Side-chain substitutions in a minibinder against a methyltransferase

The target was methylated-DNA--[protein]-cysteine S-methyltransferase from Piscirickettsiaceae.

Target sequence: MQPPIYQVSIDAPFGQITLAASESYIQGIDLFKSSTAMTFQGSPLTQQLTRELQAFFVQAHNEWSIPLMYAGTDFQQRVWQCLRSIPMGETRSYSEVAEVLNSSARAVGNACHANPFPIVVPCHRVVSKSGIGGFAGKIIGNEIRVKQWLLEHEQKR

Starting sequence of the 90-residue minibinder: DKEKLDKIFDKASNFFADNNDKALEKGEITKKEAKEYRKIFDEMEDALEAGNAKKFRKLFKKLAKKFKELGDIDDEYEEFFEELEEELDR

Predicted structure:
Amino acid sequence: MQPPIYQVSIDAPFGQITLAASESYIQGIDLFKSSTAMTFQGSPLTQQLTRELQAFFVQAHNEWSIPLMYAGTDFQQRVWQCLRSIPMGETRSYSEVAEVLNSSARAVGNACHANPFPIVVPCHRVVSKSGIGGFAGKIIGNEIRVKQWLLEHEQKR
Amino acid sequence: DKEKLDKIFDKASNFFADNNDKALEKGEITKKEAKEYRKIFDEMEDALEAGNAKKFRKLFKKLAKKFKELGDIDDEYEEFFEELEEELDR
């Protein structure tokens, strides 16, 4: 994957988010690393994603129009595409996604952990059959609180 | 020892996920066989969640045996599972 040309930090209700882009594509969204290295140069793409995310934080929506650069295995990309089909306000279990993809819940969870575009590709909508499940590679802590915030936010009108 | 079994399960699950579609496309496994393997993976995860290492080891060896019995399966699949079986027994 090429290094990003543009990188910006923006405020979210749960902390700072870092956006990364090339000239033509958004390359990543990082919910949990506060980029204090520097305020980098933005681009029209990072400005567009900022607007879409800020609108989402005010009131949840599912209207993402930014071009994404998917970089992952064929399986990871099939998982991420499946996640985008989960309607806002709904959830699926890891096992339910795995059944659609002829895979295992563990492999689906690993692909969700590898998701480069959280929120836009809604891995937070995938939960375990016994509870909320993990988020960003964690099963407790601040990351799970963000997942819960996102799910609750999407339930509001 | 749960951490060890969890790592083995990660490796097997990712390997199956990465290679299942290729094997189906090549006719090396059928859709029925792929579904059967998925069930075994689901049972392995249940065993891990229950802390039942003995059941997990039994299910893993069942999976490895099924892969060994496929005459058309790639040697890389067989070799991969043999390496994981050795790690499991270590």

Nothing was tested at the bench, so all structures and changes in binding described here are computed predictions.

The first candidate carried D6→E in the binder's first helix, where D6 formed a salt bridge and a backbone hydrogen bond with the target's R106. The substitution was predicted to diminish binding and was dropped. The model could not place this binder reliably. Glutamate keeps the charge but is one carbon longer, which may have upset the pairing in this setting.

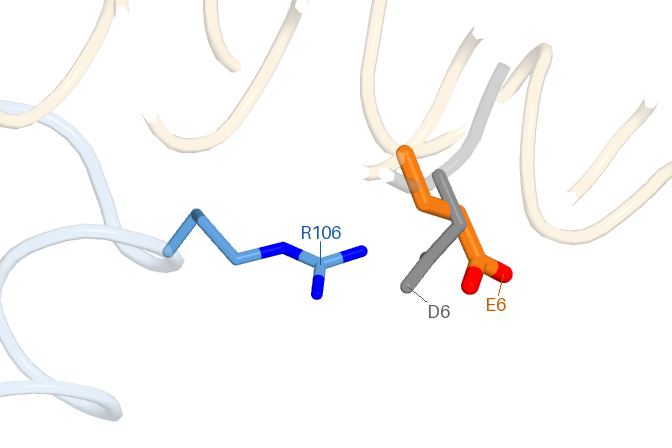
D6→E beside the target's R106, with the old side chain in gray, the new one in orange and target residues in blue. Dashes in these pictures mark polar contacts in a single prediction; only those that persist from model to model count as bonds in the text.

R38→D reversed a charge in the binder's second helix, where the arginine lay against the target's E99, N102 and S103. Computed binding went down, and the starting sequence stayed in place. No dependable complex emerged, but a short acidic side chain would plausibly lose the arginine's surface contact and be repelled by E99.

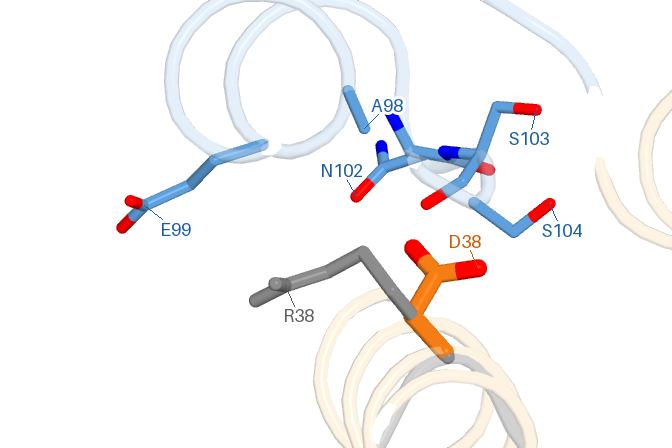
R38→D, overlaid on the earlier pose, with the target's A98, E99, N102, S103 and S104.

Next came F9→Q/D10→Y/S13→E/A17→V, all in the first helix. Binder residues F9, D10 and S13 rested against the target's R106, with D10 also forming a salt bridge to it, while A17 met the target's F75. The candidate ranked lower and was discarded. Its placement was uncertain. Losing the salt bridge or crowding the small positions could have been responsible, but the effects could not be separated.

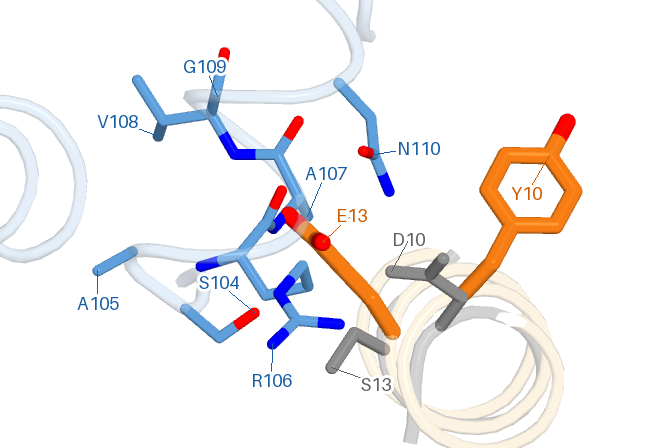
D10→Y and S13→E, overlaid on the earlier pose, with the target's S104 through N110.

In N14→Q/F16→I/R38→K/E45→D, each residue kept its broad chemical class. The binder's N14 had hydrogen-bonded to the target's N110, and R38 lay along E99, N102 and S103. F16 only grazed the target's N102 and S103, as E45 did A105 and R106. This set was expected to reduce affinity and was not kept. It gave no trustworthy pose, and no single substitution could be blamed. Even conservative swaps alter reach and shape.

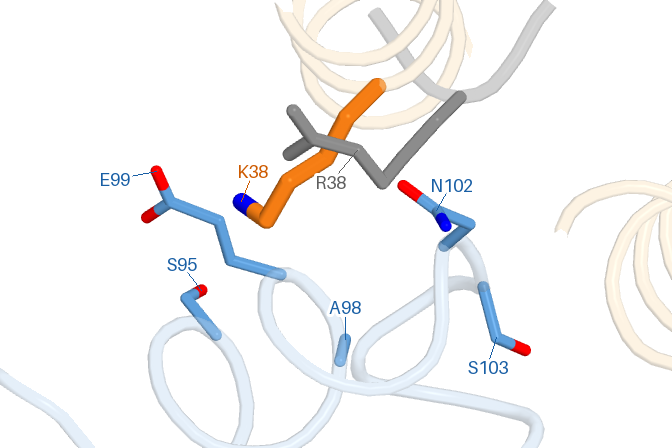
R38→K with the target's S95, A98, E99, N102 and S103.

F9→A removed an aromatic ring that lay against the target's R106. It was predicted to boost binding, and the candidate became the best design so far. The alanine still touched R106, so the ring was not needed for contact. A smaller side chain may have given the long arginine more room to settle against the first helix.

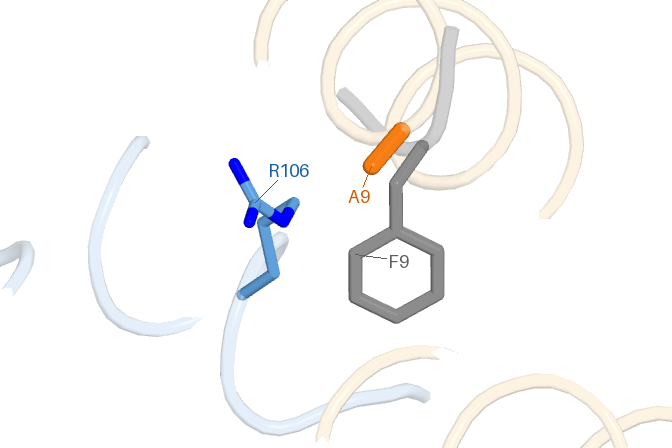
F9→A beside the target's R106.

One helical turn along, S13→A took the hydroxyl off another binder residue in contact with the target's R106. Computed binding went up, and the substitution was carried forward. A13 now touched the target's A107 as well as R106. A methyl group probably suited this close approach better than a hydroxyl needing a hydrogen-bond partner, and alanine also favors helix formation.

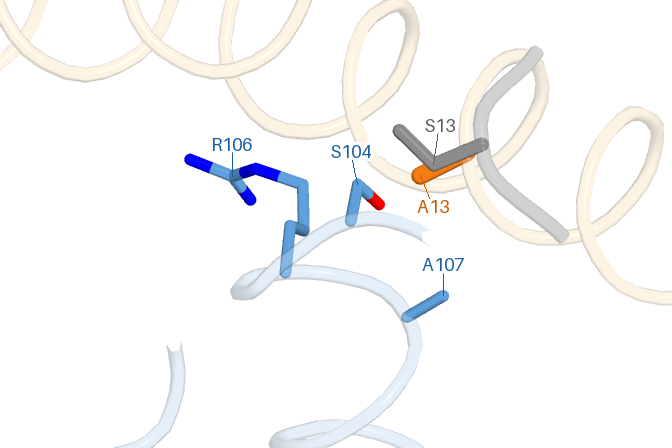
S13→A with the target's S104, R106 and A107.

R38→I put a branched, nonpolar side chain where the binder's arginine was now resting on the target's E99 and S103. The change was expected to enhance affinity and joined F9→A and S13→A in the best design so far. I38 sat against the target's N102 and S103, although the binder's F16 lost its close contact with S103. Together with the aspartate result, this suggested that the site rewarded compact nonpolar contact and did not require a positive charge.

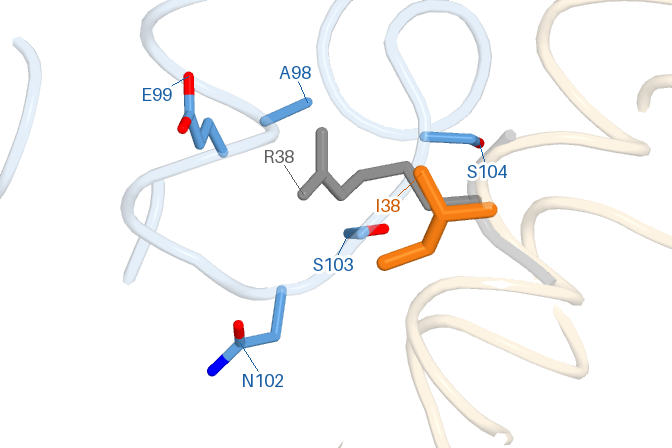
R38→I with the target's A98, E99, N102, S103 and S104.

D21→E lengthened an acidic residue in the first helix that formed a salt bridge with the target's R78. It was predicted to be tolerated, with no real gain, and was not adopted. E21 kept the bridge and also lay against R78. Either acid could apparently reach this flexible partner, and the added contact counted for little.

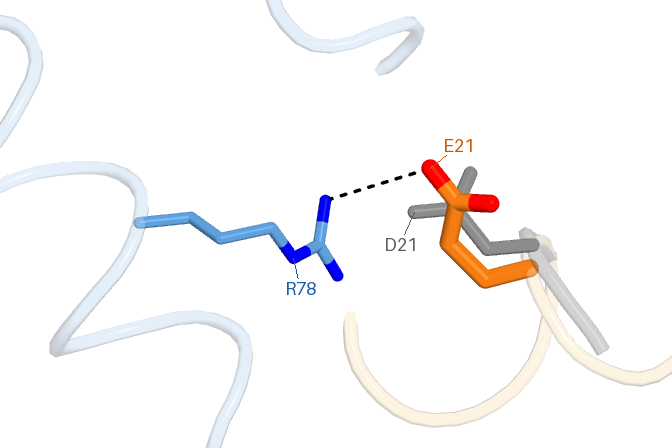
D21→E beside the target's R78.

The following candidate combined D6→E/F16→Y/D21→E/E82→D. The binder's D6 and D21 formed salt bridges with the target's R106 and R78, respectively. F16 brushed the target's N102 and S103, while E82, in the fourth helix, had no lasting contact with the target. The combination was predicted to be advantageous, and all of it passed into the best design so far.

Both of those salt bridges were gone. E6 only grazed the target's R106, Y16 its N102, and E21 its R78, L101 and N102. Meanwhile, the binder's unchanged E45 gained close contact with R106. That shift may have helped, but no one substitution could be credited. D6→E had ranked lower when made alone in the starting sequence, so a substitution that fares poorly in one background can still be part of a better design.

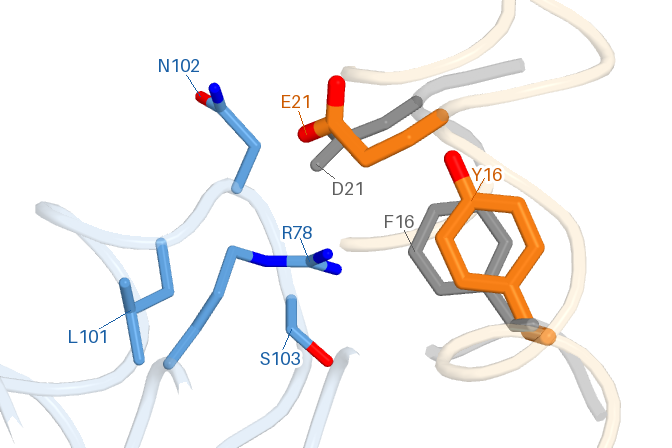
D21→E and F16→Y with the target's R78, L101, N102 and S103.

E6→Q/D10→T/A13→W/F41→T altered both contacting helices. The binder's E6 was at the fringe of the target's R106, whereas D10 formed salt bridges with R106 and K138 and a hydrogen bond with N110. A13 fitted against the target's R106 and A107, and F41 against its S104. Computed binding fell sharply, and the set was rejected. The binder could not be positioned with confidence. Removing D10's charge and forcing tryptophan into an alanine's space were plausible causes, though neither was tested alone.

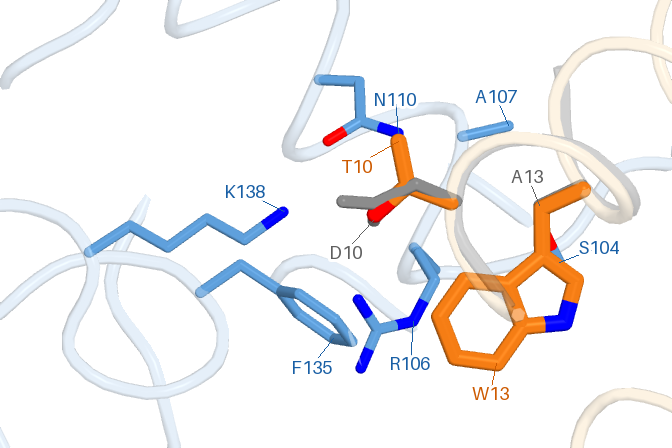
A13→W and D10→T, overlaid on the earlier pose, with the target's S104, R106, A107, N110, F135 and K138.

E45→L replaced a glutamate in the second helix that by now lay against the target's R106 and F135 and formed a salt bridge with R106. This was predicted to be severely damaging, so the glutamate stayed. No reliable pose was found. Leucine offers nonpolar surface but cannot pair with arginine, which suggested that the charge mattered here.

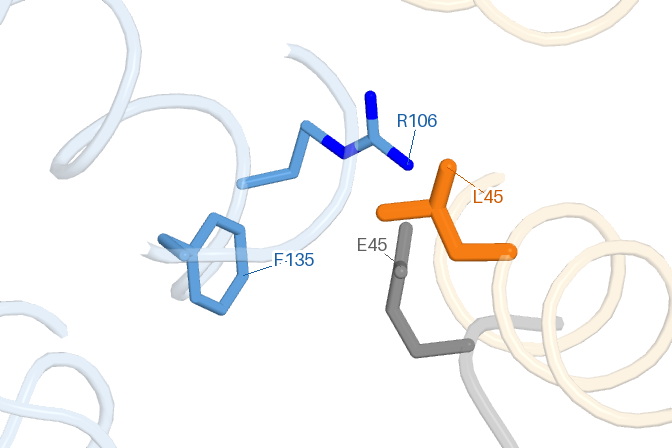
E45→L with the target's R106 and F135.

E6→M exchanged a binder residue that only brushed the target's R106 for a flexible, uncharged one. The candidate ranked about level with the best design so far, which retained E6. M6 made glancing contact with the target's R106 and A136. In this background, position 6 seemed peripheral enough for its charge to be dispensable.

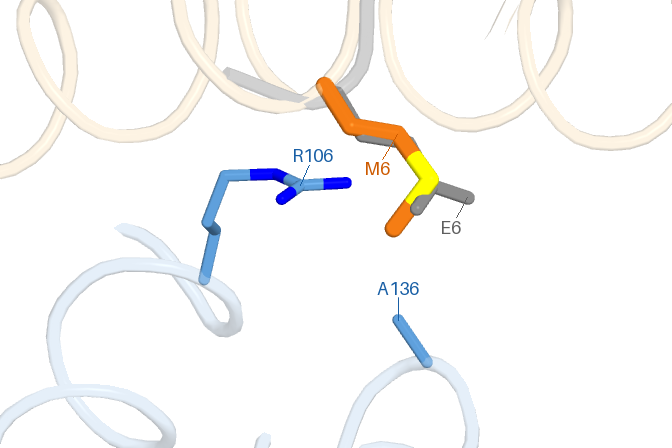
E6→M with the target's R106 and A136.

N52→D added a negative charge in a binder loop that made no consistent contact with the target. Computed binding was essentially unchanged, and N52 was kept. The aspartate also stayed clear of the target, which probably explained the lack of effect.

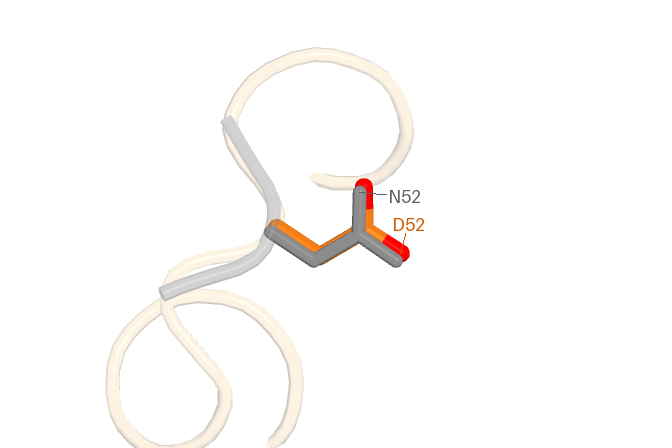
N52→D, with no target residue near enough to be drawn.

With E45→F, an aromatic ring replaced the binder glutamate that bridged to the target's R106 and touched F135. The candidate ranked far lower and was set aside. Its bound arrangement was unresolved. A ring can in principle stack with either arginine or phenylalanine, but this result matched that of leucine, again pointing to the lost carboxylate as the likely problem.

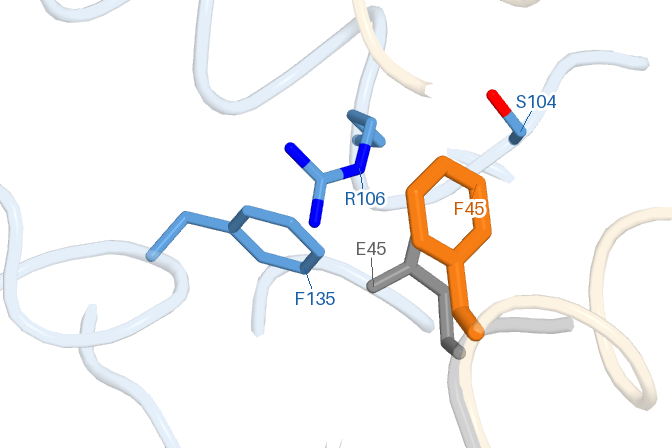
E45→F, overlaid on the earlier pose, with the target's S104, R106 and F135.

Another candidate carried N14→F/E21→Y/E45→F/L48→N. The binder's N14 touched and hydrogen-bonded to the target's N110, and E45 engaged R106 and F135. E21 was loosely near the target's R78, L101 and N102, and L48 skimmed R106. The set was expected to reduce affinity greatly and went no further. The model gave no convincing complex. Since E45→F alone had caused a large predicted loss, little could be learned about the rest, including the removal of N14's hydrogen bond.

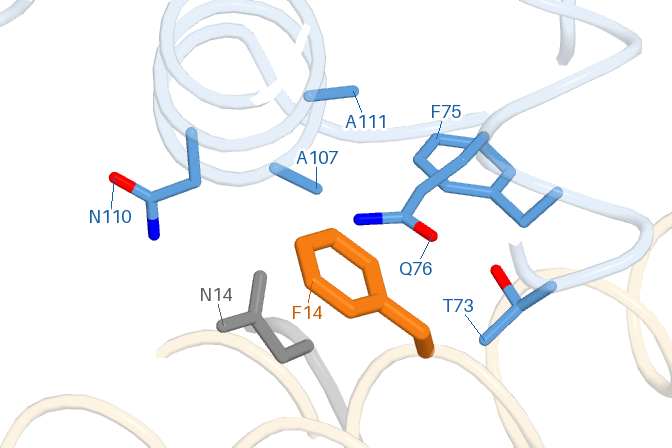
N14→F with the target's T73, F75, Q76, A107, N110 and A111.

E21→R reversed the charge of a binder residue in light contact with the target's R78, L101 and N102. It was predicted to leave binding much as it was, and E21 was retained. R21 formed a salt bridge with the target's D74 but also came close to the positively charged R78. The attraction and repulsion may have roughly cancelled.

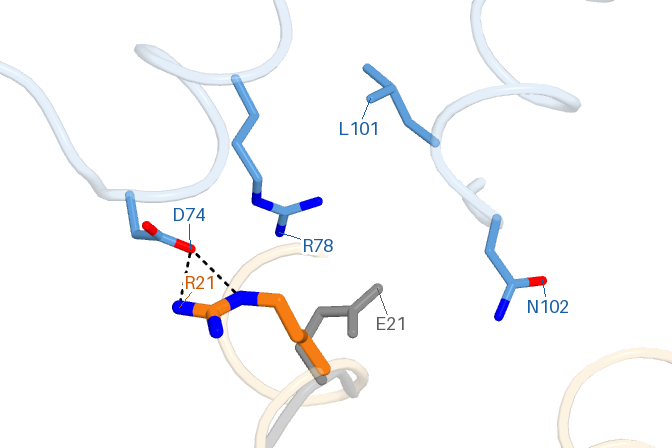
E21→R with the target's D74, R78, L101 and N102.

D18→H changed a residue in the first helix that lightly touched the target's T73 and F75. Computed binding went down, so D18 remained. The histidine made no persistent contact with the target. So little contact was lost that the interface offered no clear explanation.

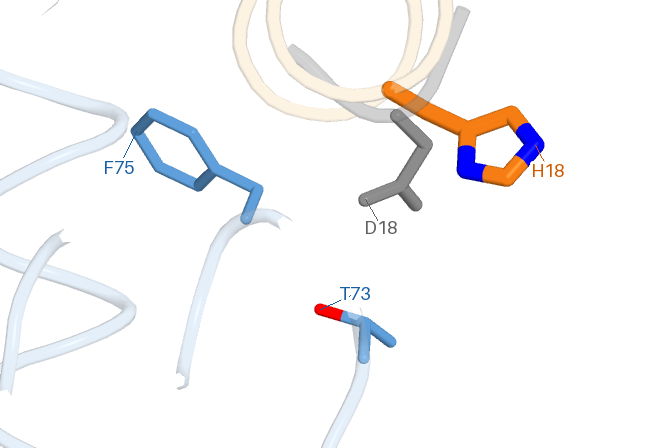
D18→H with the target's T73 and F75.

A17→I enlarged the binder side chain that sat against the target's F75. It was predicted to diminish binding severely and was not taken up. The binder's position was no longer well defined. Although isoleucine is a common partner for phenylalanine, the gap here probably had room for little more than a methyl group. The earlier candidate containing A17→V was consistent with this, though it carried other substitutions.

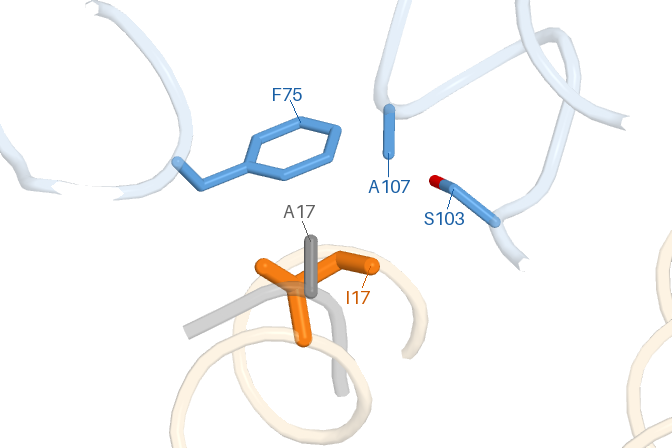
A17→I with the target's F75, S103 and A107.

The best design overall carried D6→E/F9→A/S13→A/F16→Y/D21→E/R38→I/E82→D. It ranked far higher than the starting sequence, and its interface was predicted with confidence.

Final sequence: DKEKLEKIADKAANFYADNNEKALEKGEITKKEAKEYIKIFDEMEDALEAGNAKKFRKLFKKLAKKFKELGDIDDEYEEFFDELEEELDR

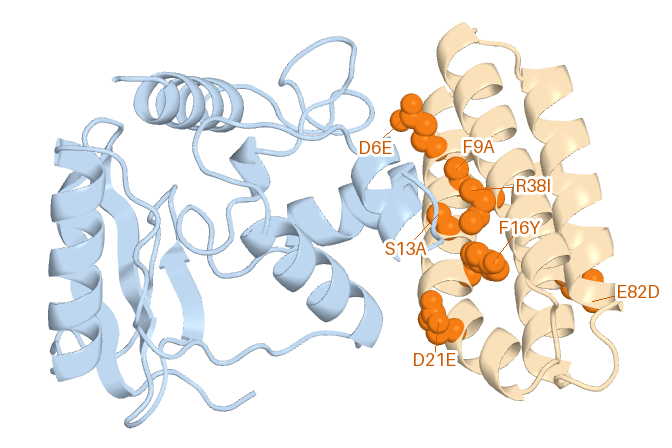
The whole final complex, with the target in pale blue, the binder in pale orange and the side chains that differ from the start as orange spheres.

For this target, the predictions favored a binder that surrounded R106 with acidic and small side chains. The binder's D10 and E45 both formed salt bridges with it, while D10 also reached the target's K138 and N110, and E45 touched F135. Single substitutions supported the need for an acid at position 45, whereas D10 was only changed alongside other residues. Alanine was favored at binder positions 9 and 13, against the target's R106 and A107, and at position 17, against its F75.

Around this center, the predictions favored compact, nonpolar isoleucine at binder position 38, against the target's N102 and S103. The binder's F41 covered the target's S104, its N14 hydrogen-bonded to N110, and its N20 hydrogen-bonded to the backbone of N102. Those contacts persisted from the start, but none was tested on its own. In the improved design, binder positions 6, 21 and 52 accepted changes of charge with little predicted effect. The changes the predictions most clearly argued against were a nonpolar replacement for E45 and added bulk at position 17, followed by aspartate at 38 and histidine at 18.